Side-chain swaps in a minibinder against a Chloroflexota MIP18 family-like domain

Target, a MIP18 family-like domain-containing protein from a Chloroflexota bacterium: MTIDQNLGKVDEVMTALYDIFDPEIGMSIVDLDLIKNVEIGADGAPTEIKMVLTTPFCPWAGDLIQSVKQKTEDVVGPPVKVTLLADRWEPPPGLF

Starting binder, 90 residues: NSLAARLRAARESLGAIIRFVRRMMGEVSAESERYIRETERIVARPTFDRRSVREAIRSLEDLRRAALERGEEEAADFIAFNIANLRELL

Predicted structure:
Amino acid sequence: MTIDQNLGKVDEVMTALYDIFDPEIGMSIVDLDLIKNVEIGADGAPTEIKMVLTTPFCPWAGDLIQSVKQKTEDVVGPPVKVTLLADRWEPPPGLF
Amino acid sequence: NSLAARLRAARESLGAIIRFVRRMMGEVSAESERYIRETERIVARPTFDRRSVREAIRSLEDLRRAALERGEEEAADFIAFNIANLRELL
């Protein structure tokens, strides 16, 4: 898969992830800037999604991880790994 | 966010954390079940303070180790993420 094909796959993944909403805020996790990196897997390596949570103690974190994993697998196929980053969420400028 | 509010949020999330860890692991070993139940007992106490947080971290560290020994890397990573967040309350 070429670099250009990976960019197309990243766009497809991000589009699919638009359908996932943060249950506390009610906005798409993509609009909230929770998805920090999408790396399309190759040569047996999993596709990896790196994301942050809006709060450190989010009771829906597990459900969000599973949703992100499933939507990504629908686009690029398994295996997919979702990695929660330690970084604090910073709301996008002008979001609120 | 006051410390009290953050402790309350941590207490509420620990139940959800444990439920998700169970789902990730599938069949839970007797050892892992012991650490899960210990964490649930800590959450169920009338008071949840920094001492409770320290006890929960110790129990989760044991659960993480048990998960790693079984090759449950995603569960272990999720547990580690939550341990790091809990440590910030100490």

The binder meets the site with helices 1 and 4. Its A9, A10, S13, N85, L86 and L89 gather around F57 in a target loop, where A16 also touches target P59 and N85 hydrogen bonds to the backbone of target P56. Binder F20, F78 and F81 cover a patch formed by target L53, G62, I65 and L84. Salt bridges join binder R23 to target D63 and binder E74 to target K69.

All structures and binding effects described here come from prediction, not laboratory measurement. Each design adds swaps to the parent sequence, meaning the best binder so far, and is compared with it.

With A10Q/E74F, predicted binding suffers greatly. In the parent, A10 lies against target F57 and E74 pairs with target K69, but the variant has no reliable placement. Glutamine may crowd the ring, and phenylalanine cannot form the salt bridge; either could be responsible.

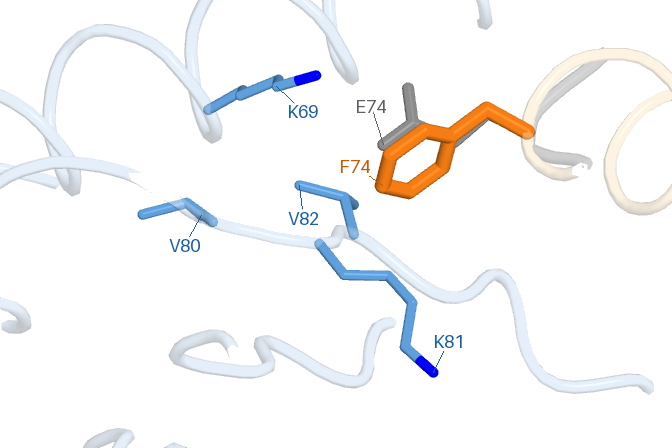
E74F, overlaid on the parent pose near target K69, V80, K81 and V82, with the old side chain gray, the new one orange and target residues blue. Only one of the repeated predictions is pictured each time, with dashes for its possible hydrogen bonds; a bond that most other predictions lack is treated as absent in the text.

The predicted effect of T39I/R41E/F78Y on binding is detrimental. Positions 39 and 41, in helix 2, make no lasting target contact before or after. Y78 rests on target I65 and L84 just as F78 does, so the contacts do not explain the decline.

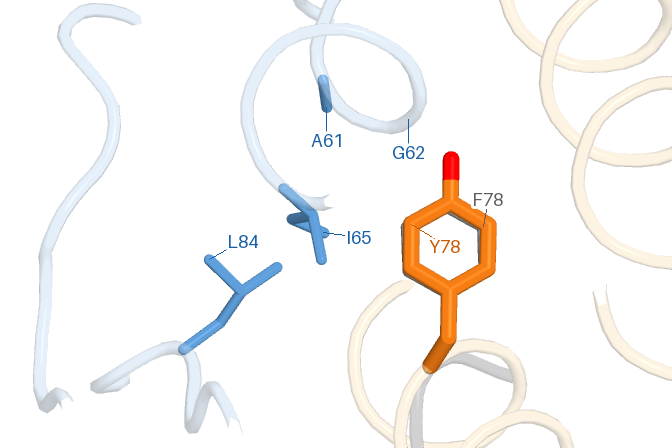
F78Y beside target A61, G62, I65 and L84.

Carrying A16G/N85L/E88Y, the binder is expected to bind far worse than the parent, and its position becomes uncertain. Glycine removes the methyl group that touches target P59, and leucine cannot reproduce the hydrogen bond from N85 to target P56. E88 has no steady contact to lose.

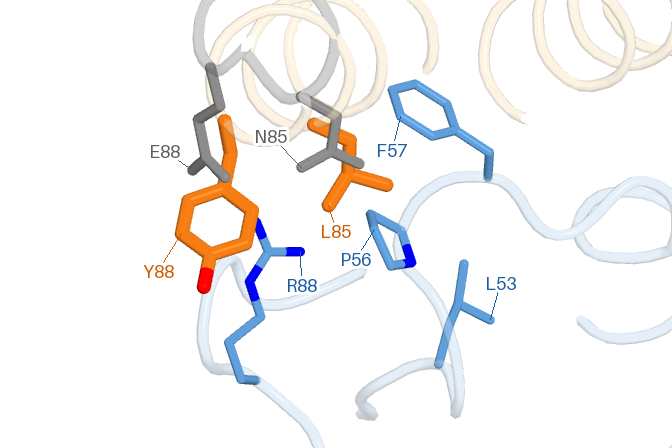
N85L and E88Y, overlaid on the parent pose near target L53, P56, F57 and R88.

Introduced into the parent, E74V/L86M/E88P sharply loosens predicted binding and leaves no dependable bound structure. Valine gives up the charge pairing with target K69, and methionine reshapes a contact with target F57. Proline at 88 may also distort the end of helix 4.

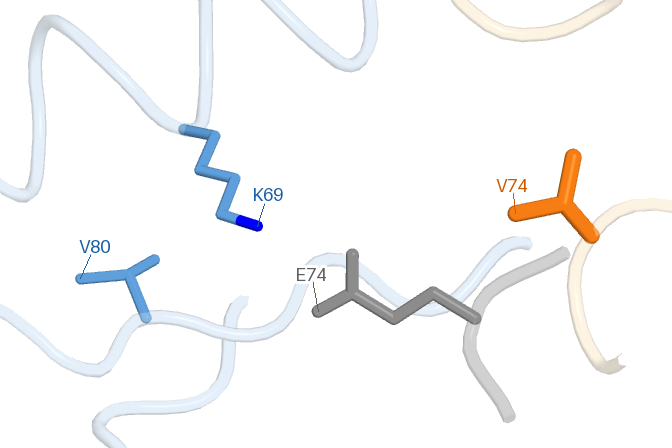
E74V, overlaid on the parent pose near target K69 and V80.

With A10E/N85Y/E88K, modelled binding falls steeply and the binder cannot be placed with confidence. A10 and N85 both border target F57 in the parent. A charge beside that nonpolar ring, or a bulky tyrosine replacing the amide that bonds to target P56, could plausibly disrupt the fit.

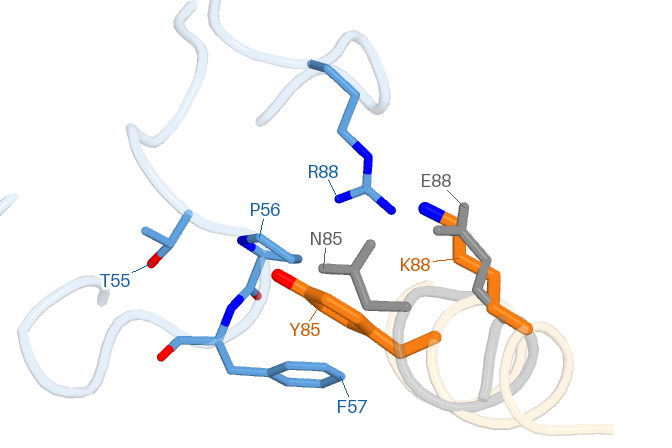
N85Y and E88K, overlaid on the parent pose near target T55, P56, F57 and R88.

The computed effect of A10L/F78W/N85M is strongly detrimental, with no trustworthy pose. All three swaps enlarge contacting residues: A10 and N85 at target F57, and F78 at target I65 and L84. Extra hydrophobic bulk may not fit here, and methionine also forfeits the hydrogen bond to target P56.

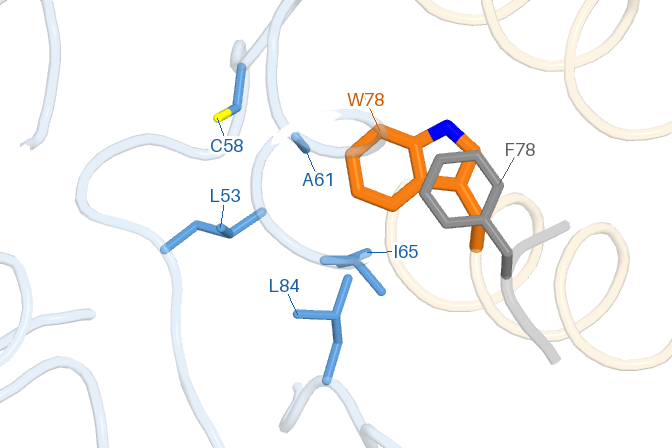
F78W beside target L53, C58, A61, I65 and L84.

Carrying T39I/F81H, the binder is predicted to bind better, and this design becomes the parent. Position 39 still makes no steady contact. F81 touches target L53 and L84, whereas H81 touches only L84. A smaller, more polar ring may suit this spot, although the contacts show no gain and the two swaps arrive together.

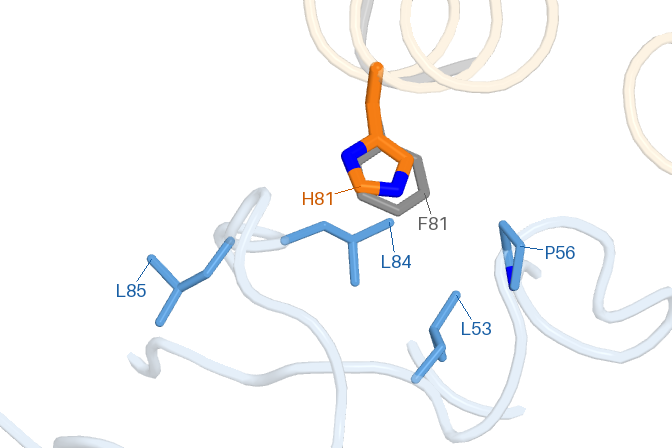
F81H beside target L53, P56, L84 and L85.

Added to this parent, A16P tightens predicted binding and is carried forward. Both alanine and proline lie against target P59, so the binder gains no new partner. Proline usually strains a helix, but here its ring may fit the target proline more closely or favorably adjust the shape of helix 1.

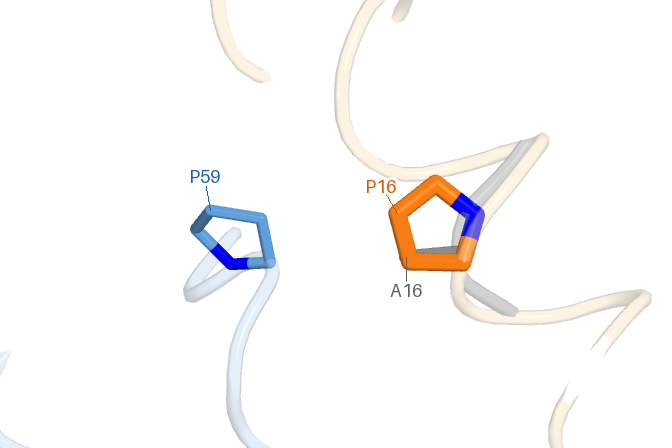
A16P beside target P59.

With F78Y alone, predicted binding suffers. Tyrosine keeps the contacts with target I65 and L84, but its hydroxyl makes no hydrogen bond to the target. An unpaired polar group on a nonpolar patch may carry a cost, and the parent retains F78.

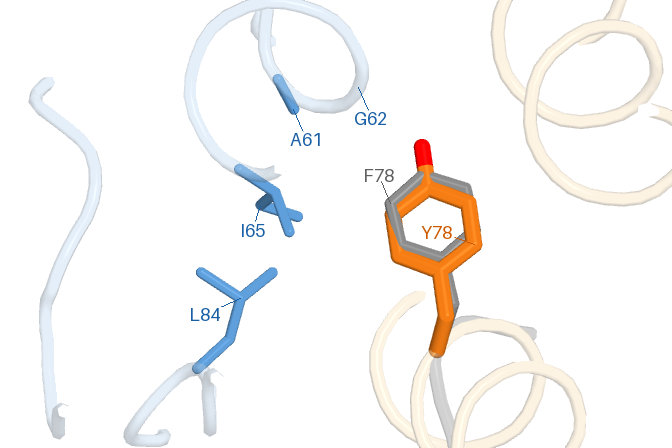
F78Y beside target A61, G62, I65 and L84.

The modelled effect of F78K/N82H is highly unfavorable, and the binding arrangement is unresolved. Lysine replaces the ring covering target I65 and L84 with a flexible, charged chain, a likely mismatch. N82 only grazes target P56, though a larger histidine could interfere there too.

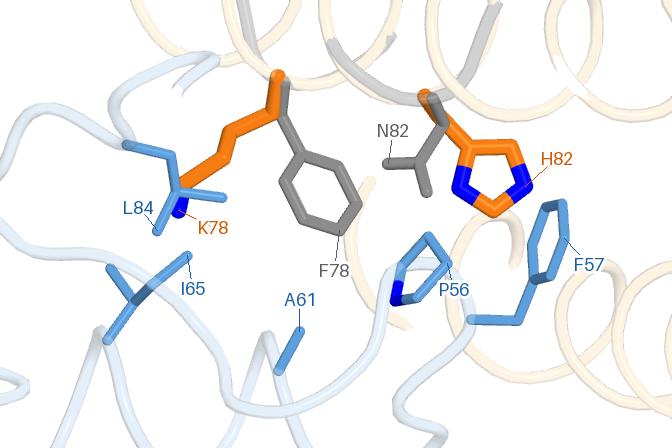
F78K and N82H, overlaid on the parent pose near target P56, F57, A61, I65 and L84.

Carrying A10M/F20H/H81R, the binder is expected to bind much worse and finds no convincing pose. The swaps add bulk beside target F57, put a polar ring where F20 covers target G62 and I65, and bring a charge to target L84. Their separate contributions are unknown.

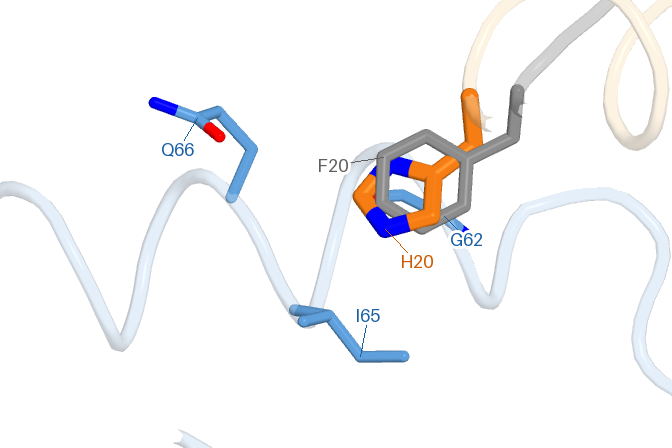
F20H beside target G62, I65 and Q66.

Built into the parent, F20L/H81D/L86I greatly weakens predicted binding, leaving the placement uncertain. Leucine removes the aromatic face over target G62 and I65, and aspartate sets a charge where H81 meets target L84. Isoleucine changes the branching of a side chain that touches target F57.

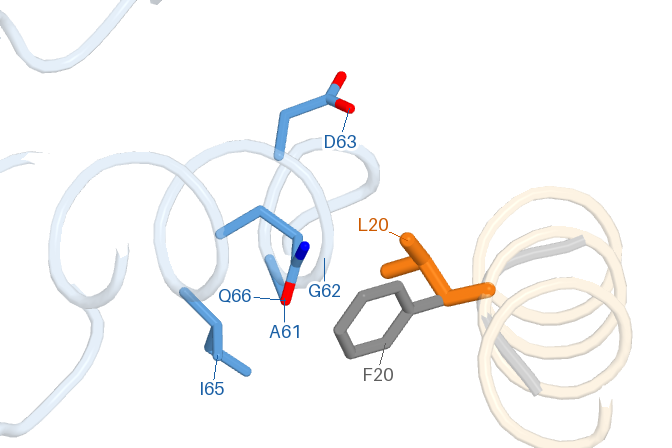
F20L, overlaid on the parent pose near target A61, G62, D63, I65 and Q66.

With F20L alone, predicted binding again suffers severely and no reliable pose emerges. This swap is therefore sufficient for a large loss. Target G62 has no side chain, so the flat ring of F20 can probably lie close against the helix while reaching target I65. Branched leucine, although hydrophobic, seems a poor substitute.

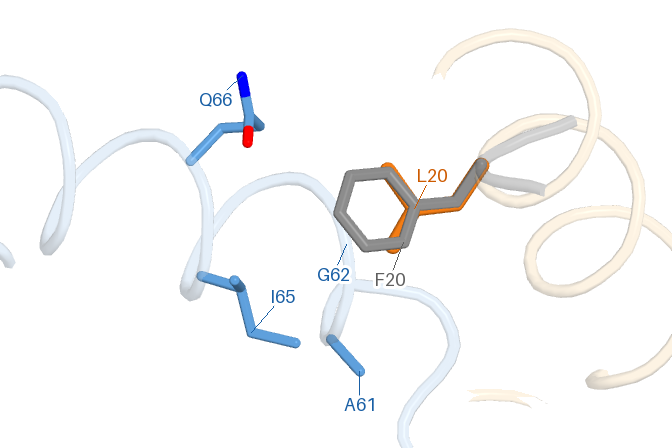
F20L, overlaid on the parent pose near target A61, G62, I65 and Q66.

The predicted effect of P16A/H81F is strongly detrimental. A16 still touches target P59, and F81 regains target L53 alongside L84, so an additional contact does not guarantee a better design. These reversions leave T39I as the only difference from the start, which suggests that the earlier gains depend mainly on P16 and H81.

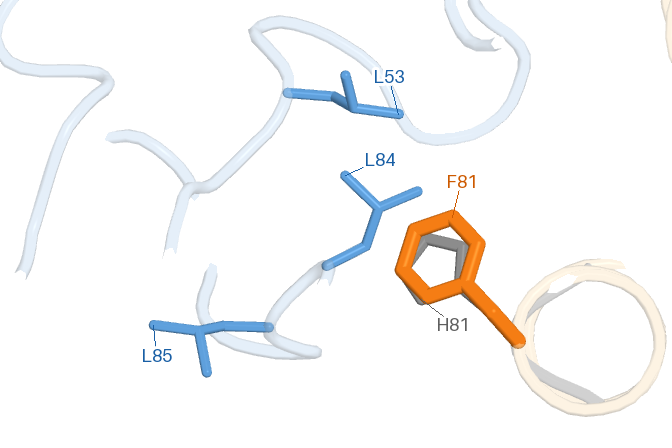
H81F beside target L53, L84 and L85.

Carrying S13L/P16N/N85M, the binder is computed to bind far worse, with no well-defined position. Leucine may crowd target F57 where the small S13 fits, and asparagine replaces the nonpolar ring against target P59. Methionine again removes the hydrogen bond to target P56.

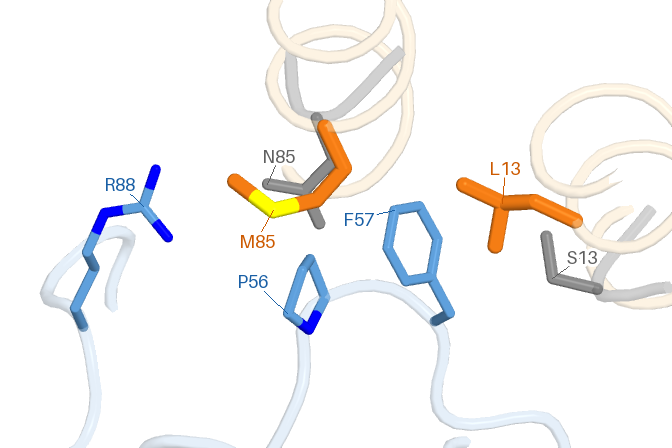
N85M and S13L near target P56, F57 and R88.

Placed in the parent, F78K/N85F/L86N sharply loosens modelled binding and yields no credible pose. Lysine brings charge to target I65 and L84, phenylalanine cannot bond to the backbone of target P56, and asparagine replaces a nonpolar neighbor of target F57. Each is a plausible cause.

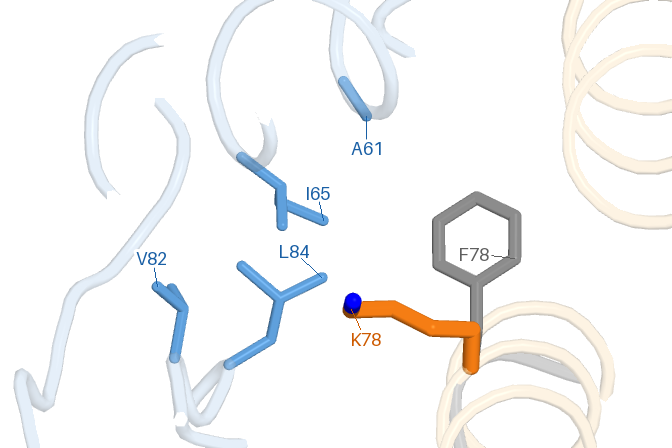
F78K, overlaid on the parent pose near target A61, I65, V82 and L84.

With I17F/R70N/F78Y, predicted binding improves, and the design becomes the parent. Y78 keeps its contacts with target I65 and L84 and now hydrogen bonds to the backbone of target V82, a bond absent from both earlier Y78 designs. Positions 17, in helix 1, and 70, in helix 3, have no steady target contact before or after. Since F78Y alone is unfavorable, one or both companion swaps may help by shifting the helices so that the hydroxyl finds a partner.

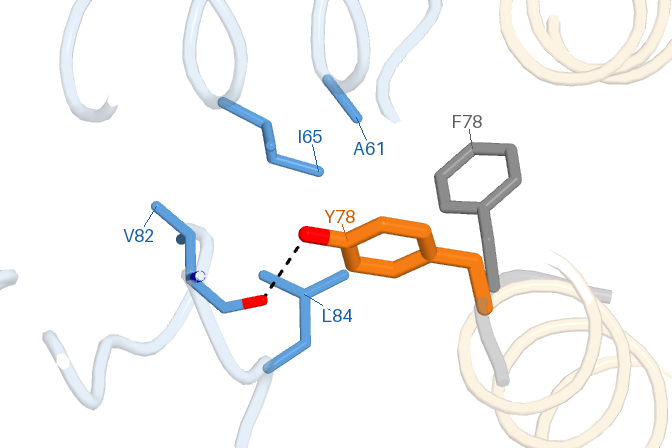
F78Y beside target A61, I65, V82 and L84.

This design is the best overall. It carries A16P/I17F/T39I/R70N/F78Y/F81H, has a confidently modelled interface and is predicted to bind far better than the starting binder.

Final binder: NSLAARLRAARESLGPFIRFVRRMMGEVSAESERYIREIERIVARPTFDRRSVREAIRSLEDLRRAALENGEEEAADYIAHNIANLRELL

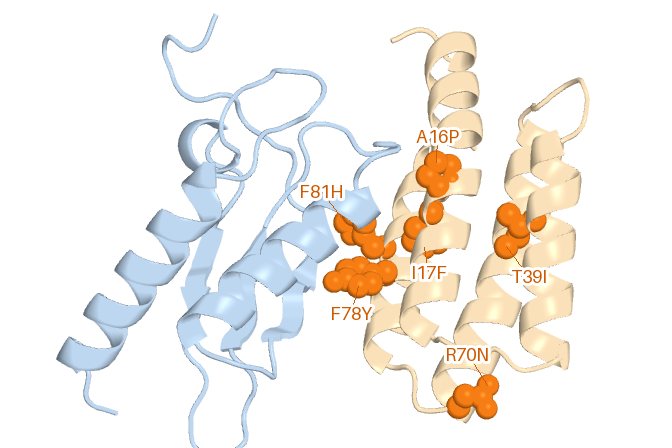
The whole final complex, with the target pale blue, the binder pale orange and side chains that differ from the start as orange spheres.

Against this target, the predictions favor a binder that surrounds the target's F57 loop with small side chains at 9, 10 and 13, leucines at 86 and 89, and an asparagine at 85 that bonds to the backbone of target P56. They also favor keeping the salt bridges of R23 and E74. Support for these positions is indirect, because they are either unaltered or changed only alongside others.

The clearest preferences are proline over alanine at 16, against target P59, and phenylalanine over leucine at 20, over target G62 and I65. Histidine appears to suit 81, beside target L84. Position 78 favors an aromatic ring on target I65 and L84, with tyrosine preferred only in the setting of F17 and N70, where its hydroxyl reaches target V82. The changes to avoid, on these predictions, are added bulk around target F57, loss of the N85 amide or the F20 ring, and charges or unpaired polar groups on the nonpolar patch.